# A nanobody against a clostridial SCP2 sterol-binding domain protein

The starting design was a 122-residue nanobody that the modelling could not seat convincingly on its target, an SCP2 sterol-binding domain-containing protein from Clostridia. All structures were computer models, and binding effects were predicted by scoring their interfaces, not measured.

Target: MTYEQVVAKVKAKFADADASSIEGTQAIQINLEGKNVEGIFYIEAKDGKVNVEPYDYHDNWATVTIAPTNLLKILDGKLDPAAAYAADKVVINGSADAVMRILKLAK

Starting nanobody: QVQLQESGGGLVQAGGSLRLSCAASGTISNILFMGWYRQAPGKEREFVATIFSDGSIYYADSVKGRFTISRDNAKNTVYLQMNSLKPEDTAVYYCAVDRYYDSSRRGTYRYWGQGTQVTVSS

Predicted complex (target, then binder):
């Protein structure tokens, strides 16, 4: 699976996400760290919607380092993001609360 | 700095129960979660249960339905009630506290207790 395929799958998981519960603009930076898959993208909750773009984010609430397989398990509902964080399957710098809120918006 | 003191470990027959306690002291503001991990001989430390500051509770699949985590905020103490114990639950159990560095909530550090031995005989 390529970086582009991972980002496309992530975009799909958030395409119809409802971020109306998120106050203001909140974003997390994702740093993919996997065998043969590395790269960055952001997930932004703004105006009731979620935007996923393959760029650096200015003023993000957290930076998340995660293997692509664990990220997709979380977004597929097969791995709870808080449990993943407690089990050290996710490295978070910044607001862990924001990470949990945003990742749980995935459909 | 956070200091953690576990208690309640011991030897118990399979099917029995134990209750672990962990008292936290020191700088105990800005806690993200309190929880329990365990390490069996020759294995890596593994997640058991956590209770997050928002009240959310998470368990490892191997202990769901048998273990219950709870917290007494007045005493800064977290508990692990372990029922229906199995020999595979034998491990050193560690209390952990994950705490933000400061009020900006930009990063966390995980503090560990010394561990308490739980041994479940068949």

Residues are numbered sequentially along each chain, not by an antibody scheme. All mutations were in the nanobody, and each trial built on the best design so far.

## Trial 1

Leu32Gln in CDR1 and Asp98Glu in CDR3 changed residues with no assignable contacts. The pair was predicted to be damaging. Placement stayed uncertain, leaving no structural explanation.

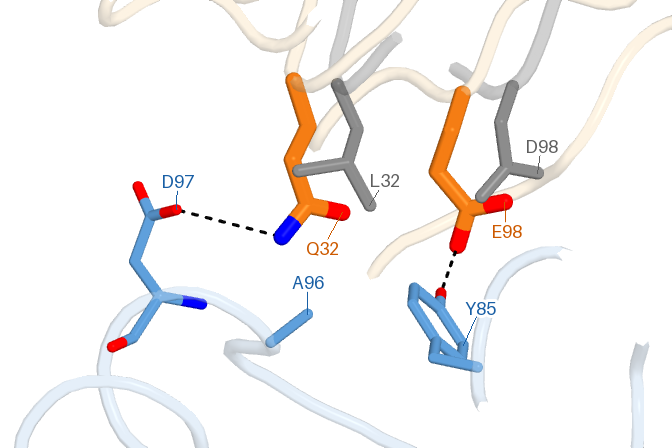
Leu32Gln and Asp98Glu near target Tyr85, Ala96 and Asp97, with old side chains gray, new ones orange and target residues blue. Each close-up shows one of several predicted models, with close polar atoms joined by dashes; the discussion ignores those that don't recur across predictions.

## Trial 2

Leu32Thr and CDR3's Tyr100Leu shrank two side chains whose partners were unknown. Predicted affinity decreased, again without a dependable pose to interpret.

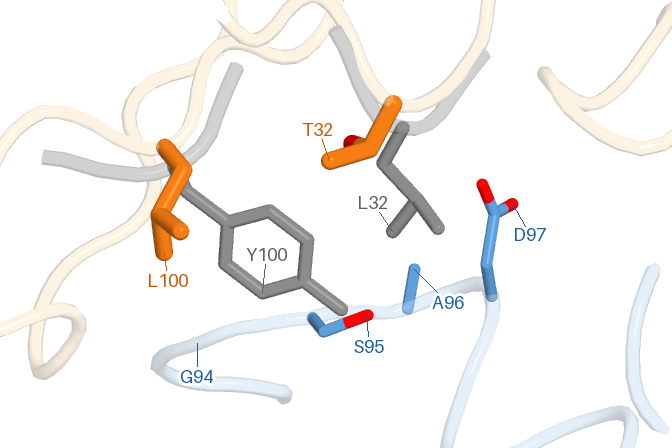
Tyr100Leu and Leu32Thr near target Gly94 to Asp97, with the old binder laid onto the new pose.

## Trial 3

Phe52Tyr added a hydroxyl in CDR2 and Gly107Thr a side chain in CDR3, both in the still unplaced nanobody. The result was a predicted gain, and both were kept. A defined pose emerged: Tyr52 lay against target Ala82 and hydrogen-bonded to its backbone, while Thr107 touched target Gly94. Either could have helped settle the binder.

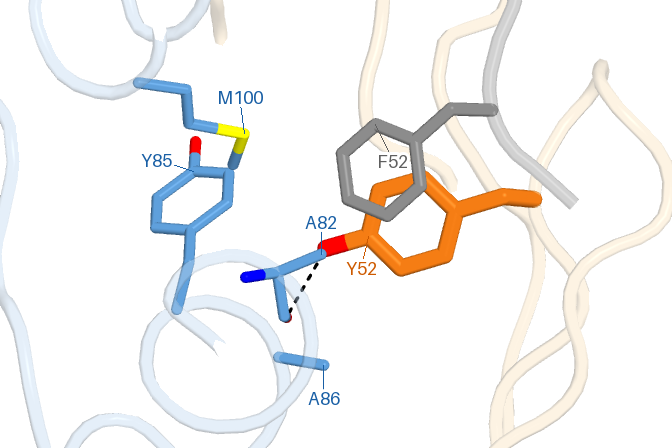
Phe52Tyr beside target Ala82, Tyr85, Ala86 and Met100.

## Trial 4

Tyr58Phe removed a hydroxyl from a CDR2 residue that hydrogen-bonded to target Asp80 and rested on Asp80, Ala82 and Ala83. Ser104Gly changed a CDR3 residue without lasting contacts. The pair was predicted to be advantageous and was carried forward. Phe58 kept the packing, suggesting that the ring mattered more than the hydrogen bond, though the gain could have come from either mutation.

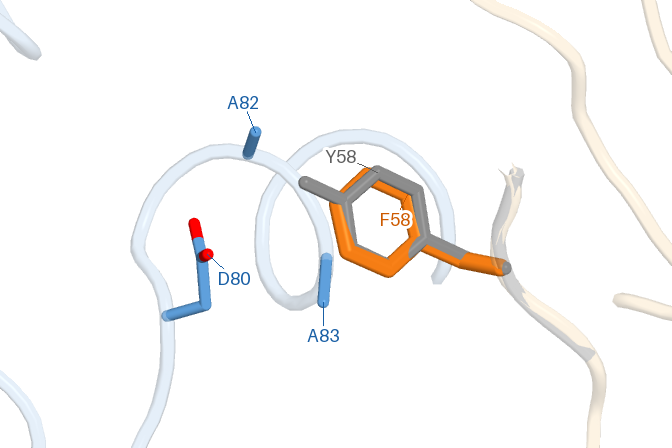
Tyr58Phe beside target Asp80, Ala82 and Ala83.

## Trial 5

Phe58Asn replaced that ring with a small amide, and Thr107Arg put a long, charged side chain where threonine had met target Gly94. Predicted affinity fell steeply, and the pose became unreliable. Lost packing and crowding were both plausible causes.

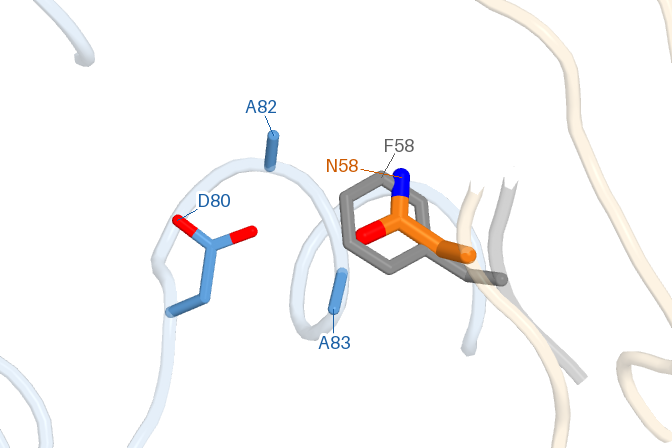
Phe58Asn beside target Asp80, Ala82 and Ala83.

## Trial 6

Thr50Ile altered a CDR2 contact with target Ala86. Arg105Ile removed a CDR3 arginine that formed a salt bridge with target Asp59, leaned on Trp61 and hydrogen-bonded to Asn60 and Ser95. The variant was expected to be a much weaker binder and had no settled pose. Isoleucine cannot pair with an aspartate, a likely cost, although position 50 may have contributed.

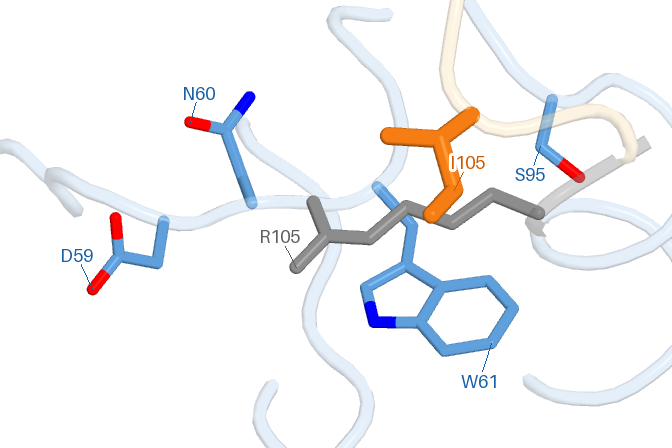
Arg105Ile beside target Asp59, Asn60, Trp61 and Ser95.

## Trial 7

Phe58Leu alone put an aliphatic side chain in place of the ring covering target Asp80, Ala82 and Ala83. A large predicted loss followed, and the model no longer placed the binder reliably. Hydrophobicity was apparently insufficient without a broad, flat face.

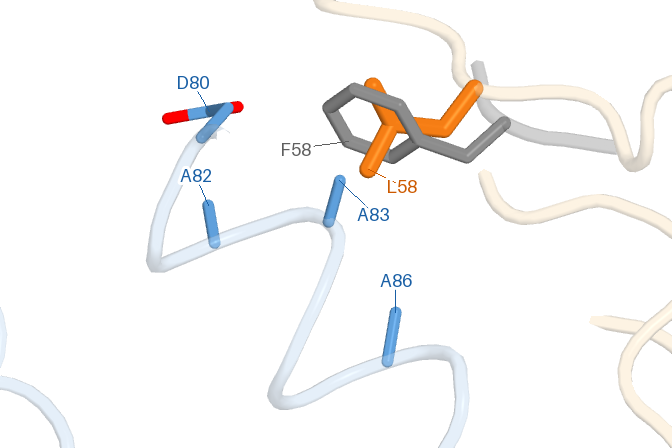
Phe58Leu beside target Asp80, Ala82, Ala83 and Ala86.

## Trial 8

Tyr52Phe removed the hydroxyl bonded to target Ala82, and Asp98Glu lengthened a residue that hydrogen-bonded to and lay against target Tyr85. The pair was inferior by the score. Phe52 touched target Ala82 and Ala86 without the bond, and Glu98 retained Tyr85. Elsewhere, binder Tyr100 left target Asp97, and binder Arg106 approached target Arg101, a potentially repulsive pairing.

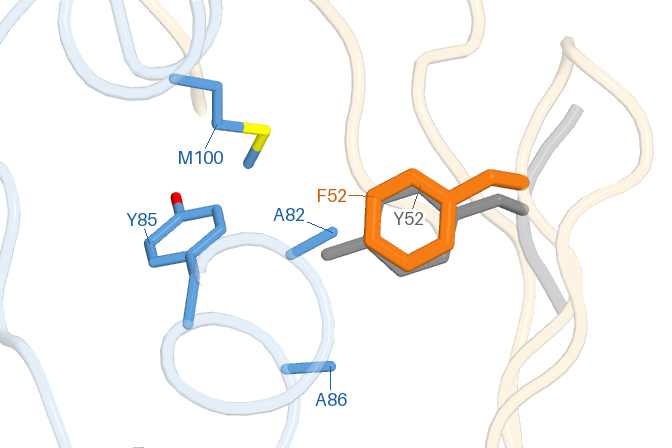
Tyr52Phe beside target Ala82, Tyr85, Ala86 and Met100.

## Trial 9

Phe58Ile replaced the ring on target Asp80, Ala82 and Ala83, while Tyr100Asn changed a residue that touched and hydrogen-bonded to target Asp97. This was predicted to be highly damaging. No clear pose survived, consistent with a need for the ring at 58, though two aromatics were lost together.

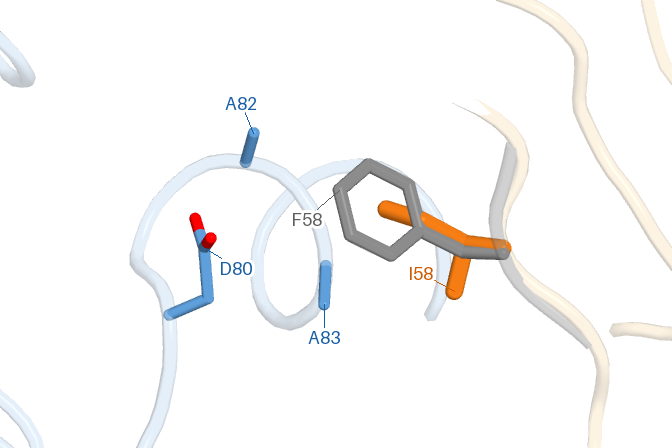
Phe58Ile beside target Asp80, Ala82 and Ala83, with the variant laid onto the earlier pose.

## Trial 10

Phe58Asn, now alone, changed the residue spanning target Asp80, Ala82 and Ala83. Predicted affinity decreased sharply. Asn58 reached only Ala83, probably being too small to cover the patch. This mutation could therefore account for trial 5 without Thr107Arg.

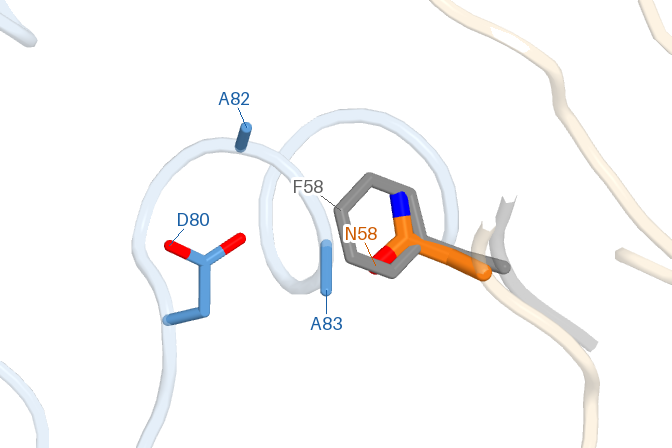
Phe58Asn beside target Asp80, Ala82 and Ala83.

## Trial 11

Tyr52Leu removed the ring and hydroxyl that engaged target Ala82. The variant was expected to be a weaker binder. Leu52 still touched Ala82 but could not hydrogen-bond to it. Despite new contacts elsewhere, binder Phe58 lost target Ala82 and binder Tyr100 lost target Asp97, suggesting that tyrosine helped position the surrounding interface.

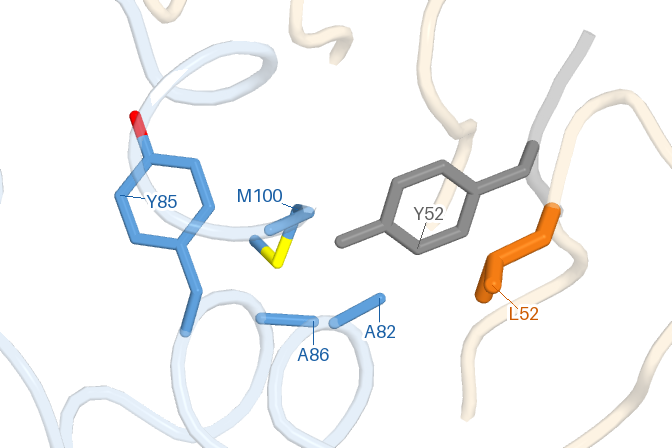
Tyr52Leu beside target Ala82, Tyr85, Ala86 and Met100.

## Trial 12

Arg99Ala shortened a CDR3 residue with no persistent target contact. Predicted affinity increased, and the mutation was kept. Ala99 made no lasting contact either, so the effect was presumably indirect. Binder Leu32 now met target Asp97, binder Phe33 met target Ala82, and binder Thr108 traded a hydrogen bond to target Tyr85 for one to the Ala96 backbone. Tyr52 lost its bond to Ala82, which was thus apparently dispensable.

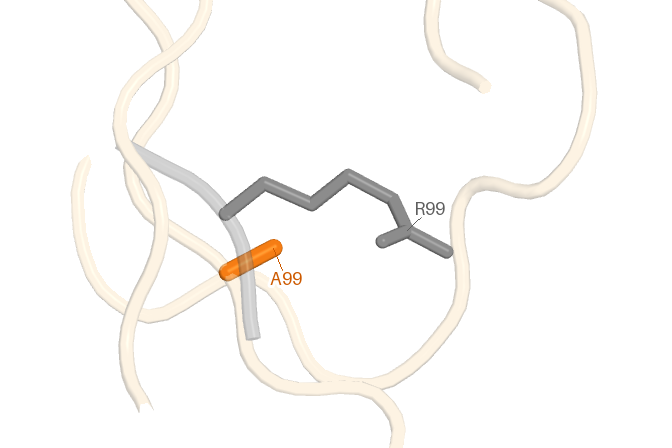
Arg99Ala, with no target residue close enough to be drawn.

## Trial 13

Asp98Glu extended the residue bonded to target Tyr85, and Tyr101Thr changed a CDR3 residue with no stable partner. The outcome was a predicted loss. Glu98 held Tyr85, and Thr101 found no steady partner. Binder Leu32 moved from target Asp97 to Tyr85, while binder Phe33 and Thr108 lost contacts with target Ala82 and Gly94, respectively.

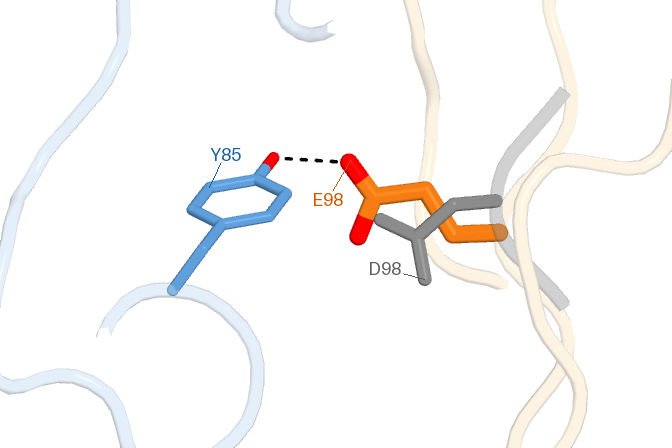
Asp98Glu beside target Tyr85.

## Trial 14

Asp98Glu alone added one methylene to the partner of target Tyr85. It was inferior by the score. Glu98 preserved the local contacts and binder Tyr52 gained some, but the contacts that Leu32, Phe33 and Thr108 had acquired in trial 12 disappeared. The longer side chain probably held Tyr85 at a spacing less suited to the rest of the binder.

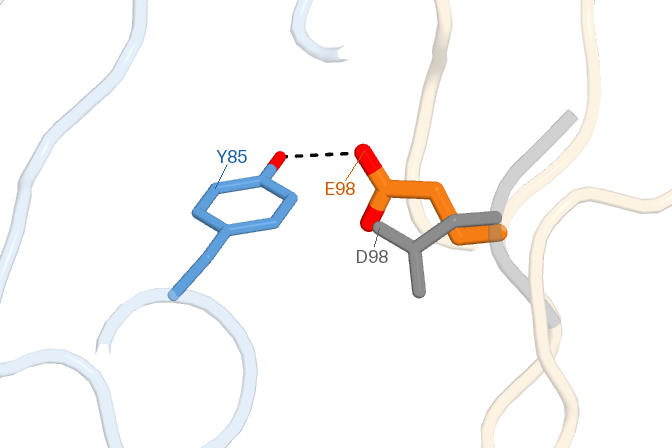
Asp98Glu beside target Tyr85.

## Trial 15

Asp98Gln lengthened and neutralized the residue on target Tyr85, while Ala99Ile enlarged its noncontacting neighbour. The predicted loss was large. Gln98 kept the hydrogen bond but not the packing, and Ile99 made no steady contact. Binder Leu32, Phe33 and Thr108 again shed contacts, possibly because either mutation shifted CDR3.

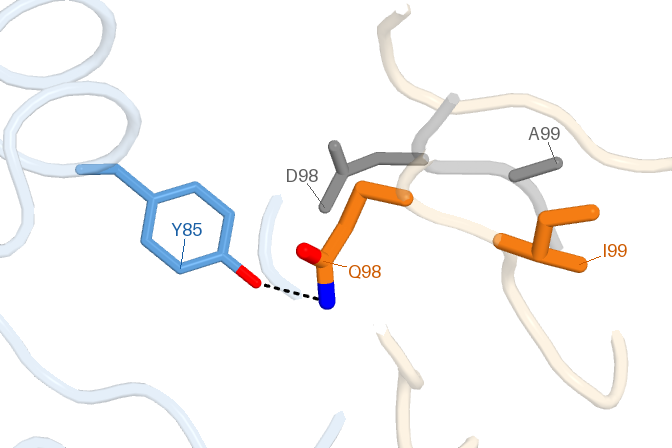
Asp98Gln and Ala99Ile near target Tyr85.

## Trial 16

Asp98Ile removed the carboxylate bonded to target Tyr85. Arg105His changed an arginine that by now formed a salt bridge with target Asp97 and a backbone hydrogen bond to Ser95. The variant was expected to be a far weaker binder, and its placement was uncertain. Isoleucine's side chain cannot hydrogen-bond, and histidine is shorter and mostly neutral, so both anchors were probably compromised.

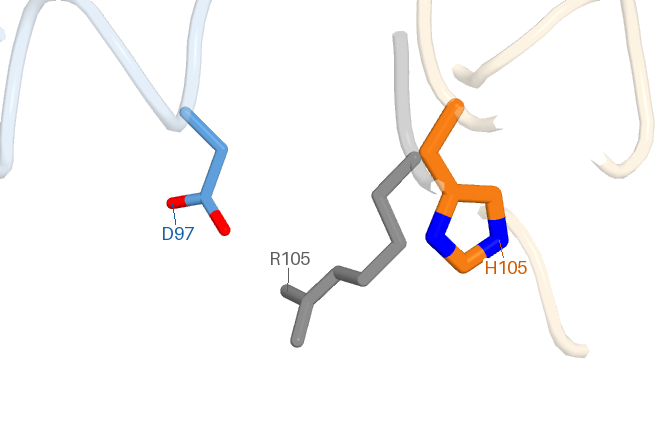
Arg105His beside target Asp97.

## Trial 17

Thr108Ser removed a methyl from a CDR3 residue that rested on target Ala96 and hydrogen-bonded to the Gly94 and Ala96 backbones. It was predicted to be damaging. Ser108 kept both bonds but lost the packing, and binder Leu32 and Phe33 lost contacts too. The methyl probably provided a snug fit that new hydrogen bonds elsewhere could not replace.

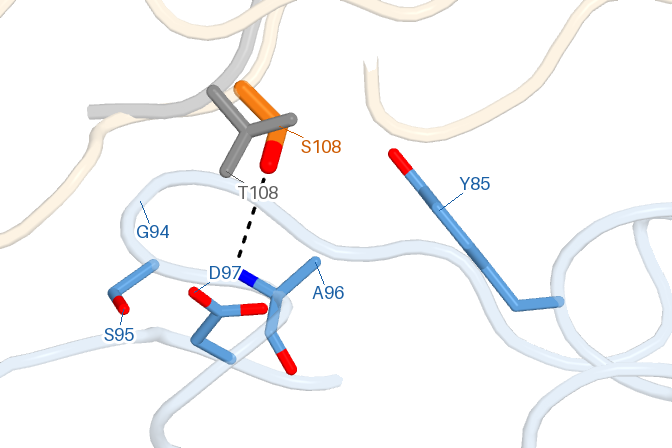
Thr108Ser beside target Tyr85 and Gly94 to Asp97.

## Trial 18

Phe58Leu replaced the ring on target Asp80, Ala82 and Ala83. Arg106Gln neutralized a CDR3 residue that formed a salt bridge with target Asp59, lay on Trp61 and bonded backbone to backbone with Ser95. Predicted affinity dropped steeply. Leu58 touched only Ala83, and Gln106 merely grazed the target. Since Phe58Leu alone had been costly, the arginine's share remained unknown.

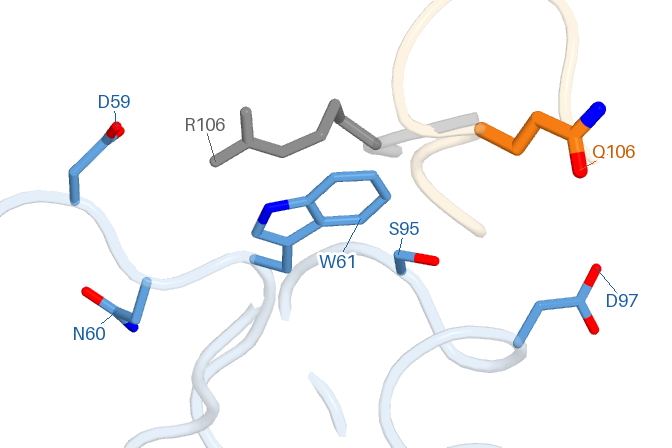
Arg106Gln beside target Asp59, Asn60, Trp61, Ser95 and Asp97.

## The final design and what the target favors

The best design came from trial 12 and carried Phe52Tyr, Tyr58Phe, Arg99Ala, Ser104Gly and Gly107Thr. It was expected to be a much stronger binder than the start, with a moderately confident interface.

Final nanobody: QVQLQESGGGLVQAGGSLRLSCAASGTISNILFMGWYRQAPGKEREFVATIYSDGSIFYADSVKGRFTISRDNAKNTVYLQMNSLKPEDTAVYYCAVDAYYDSGRRTTYRYWGQGTQVTVSS

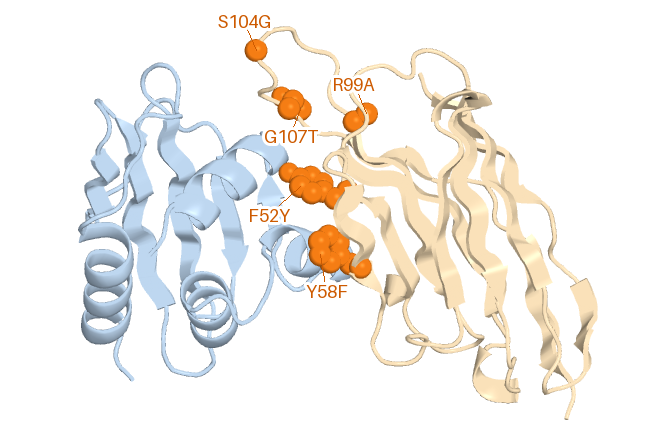
The final complex, with the target pale blue, the binder pale orange and side chains differing from the start shown as orange spheres.

On the target's alanine-rich helix, the predictions favored aromatic cover: binder Phe58 across Asp80, Ala82 and Ala83, and Tyr52 on Ala82. Binder Phe33 and framework residues Tyr37 and Phe47, never varied, completed this face. Target Tyr85 was best met by a short aspartate at 98, and target Ala96 by threonine at 108, with alanine preferred to arginine at the noncontacting position 99.

The target's acidic residues Asp97, Asp59 and Asp88 paired with binder Arg105, Arg106 and Arg110, respectively. These arginines appeared worth keeping, although none was tested alone. Above all, the predictions argued against giving up the ring at 58, and also against leucine at 52, lengthening Asp98 or removing the methyl of Thr108.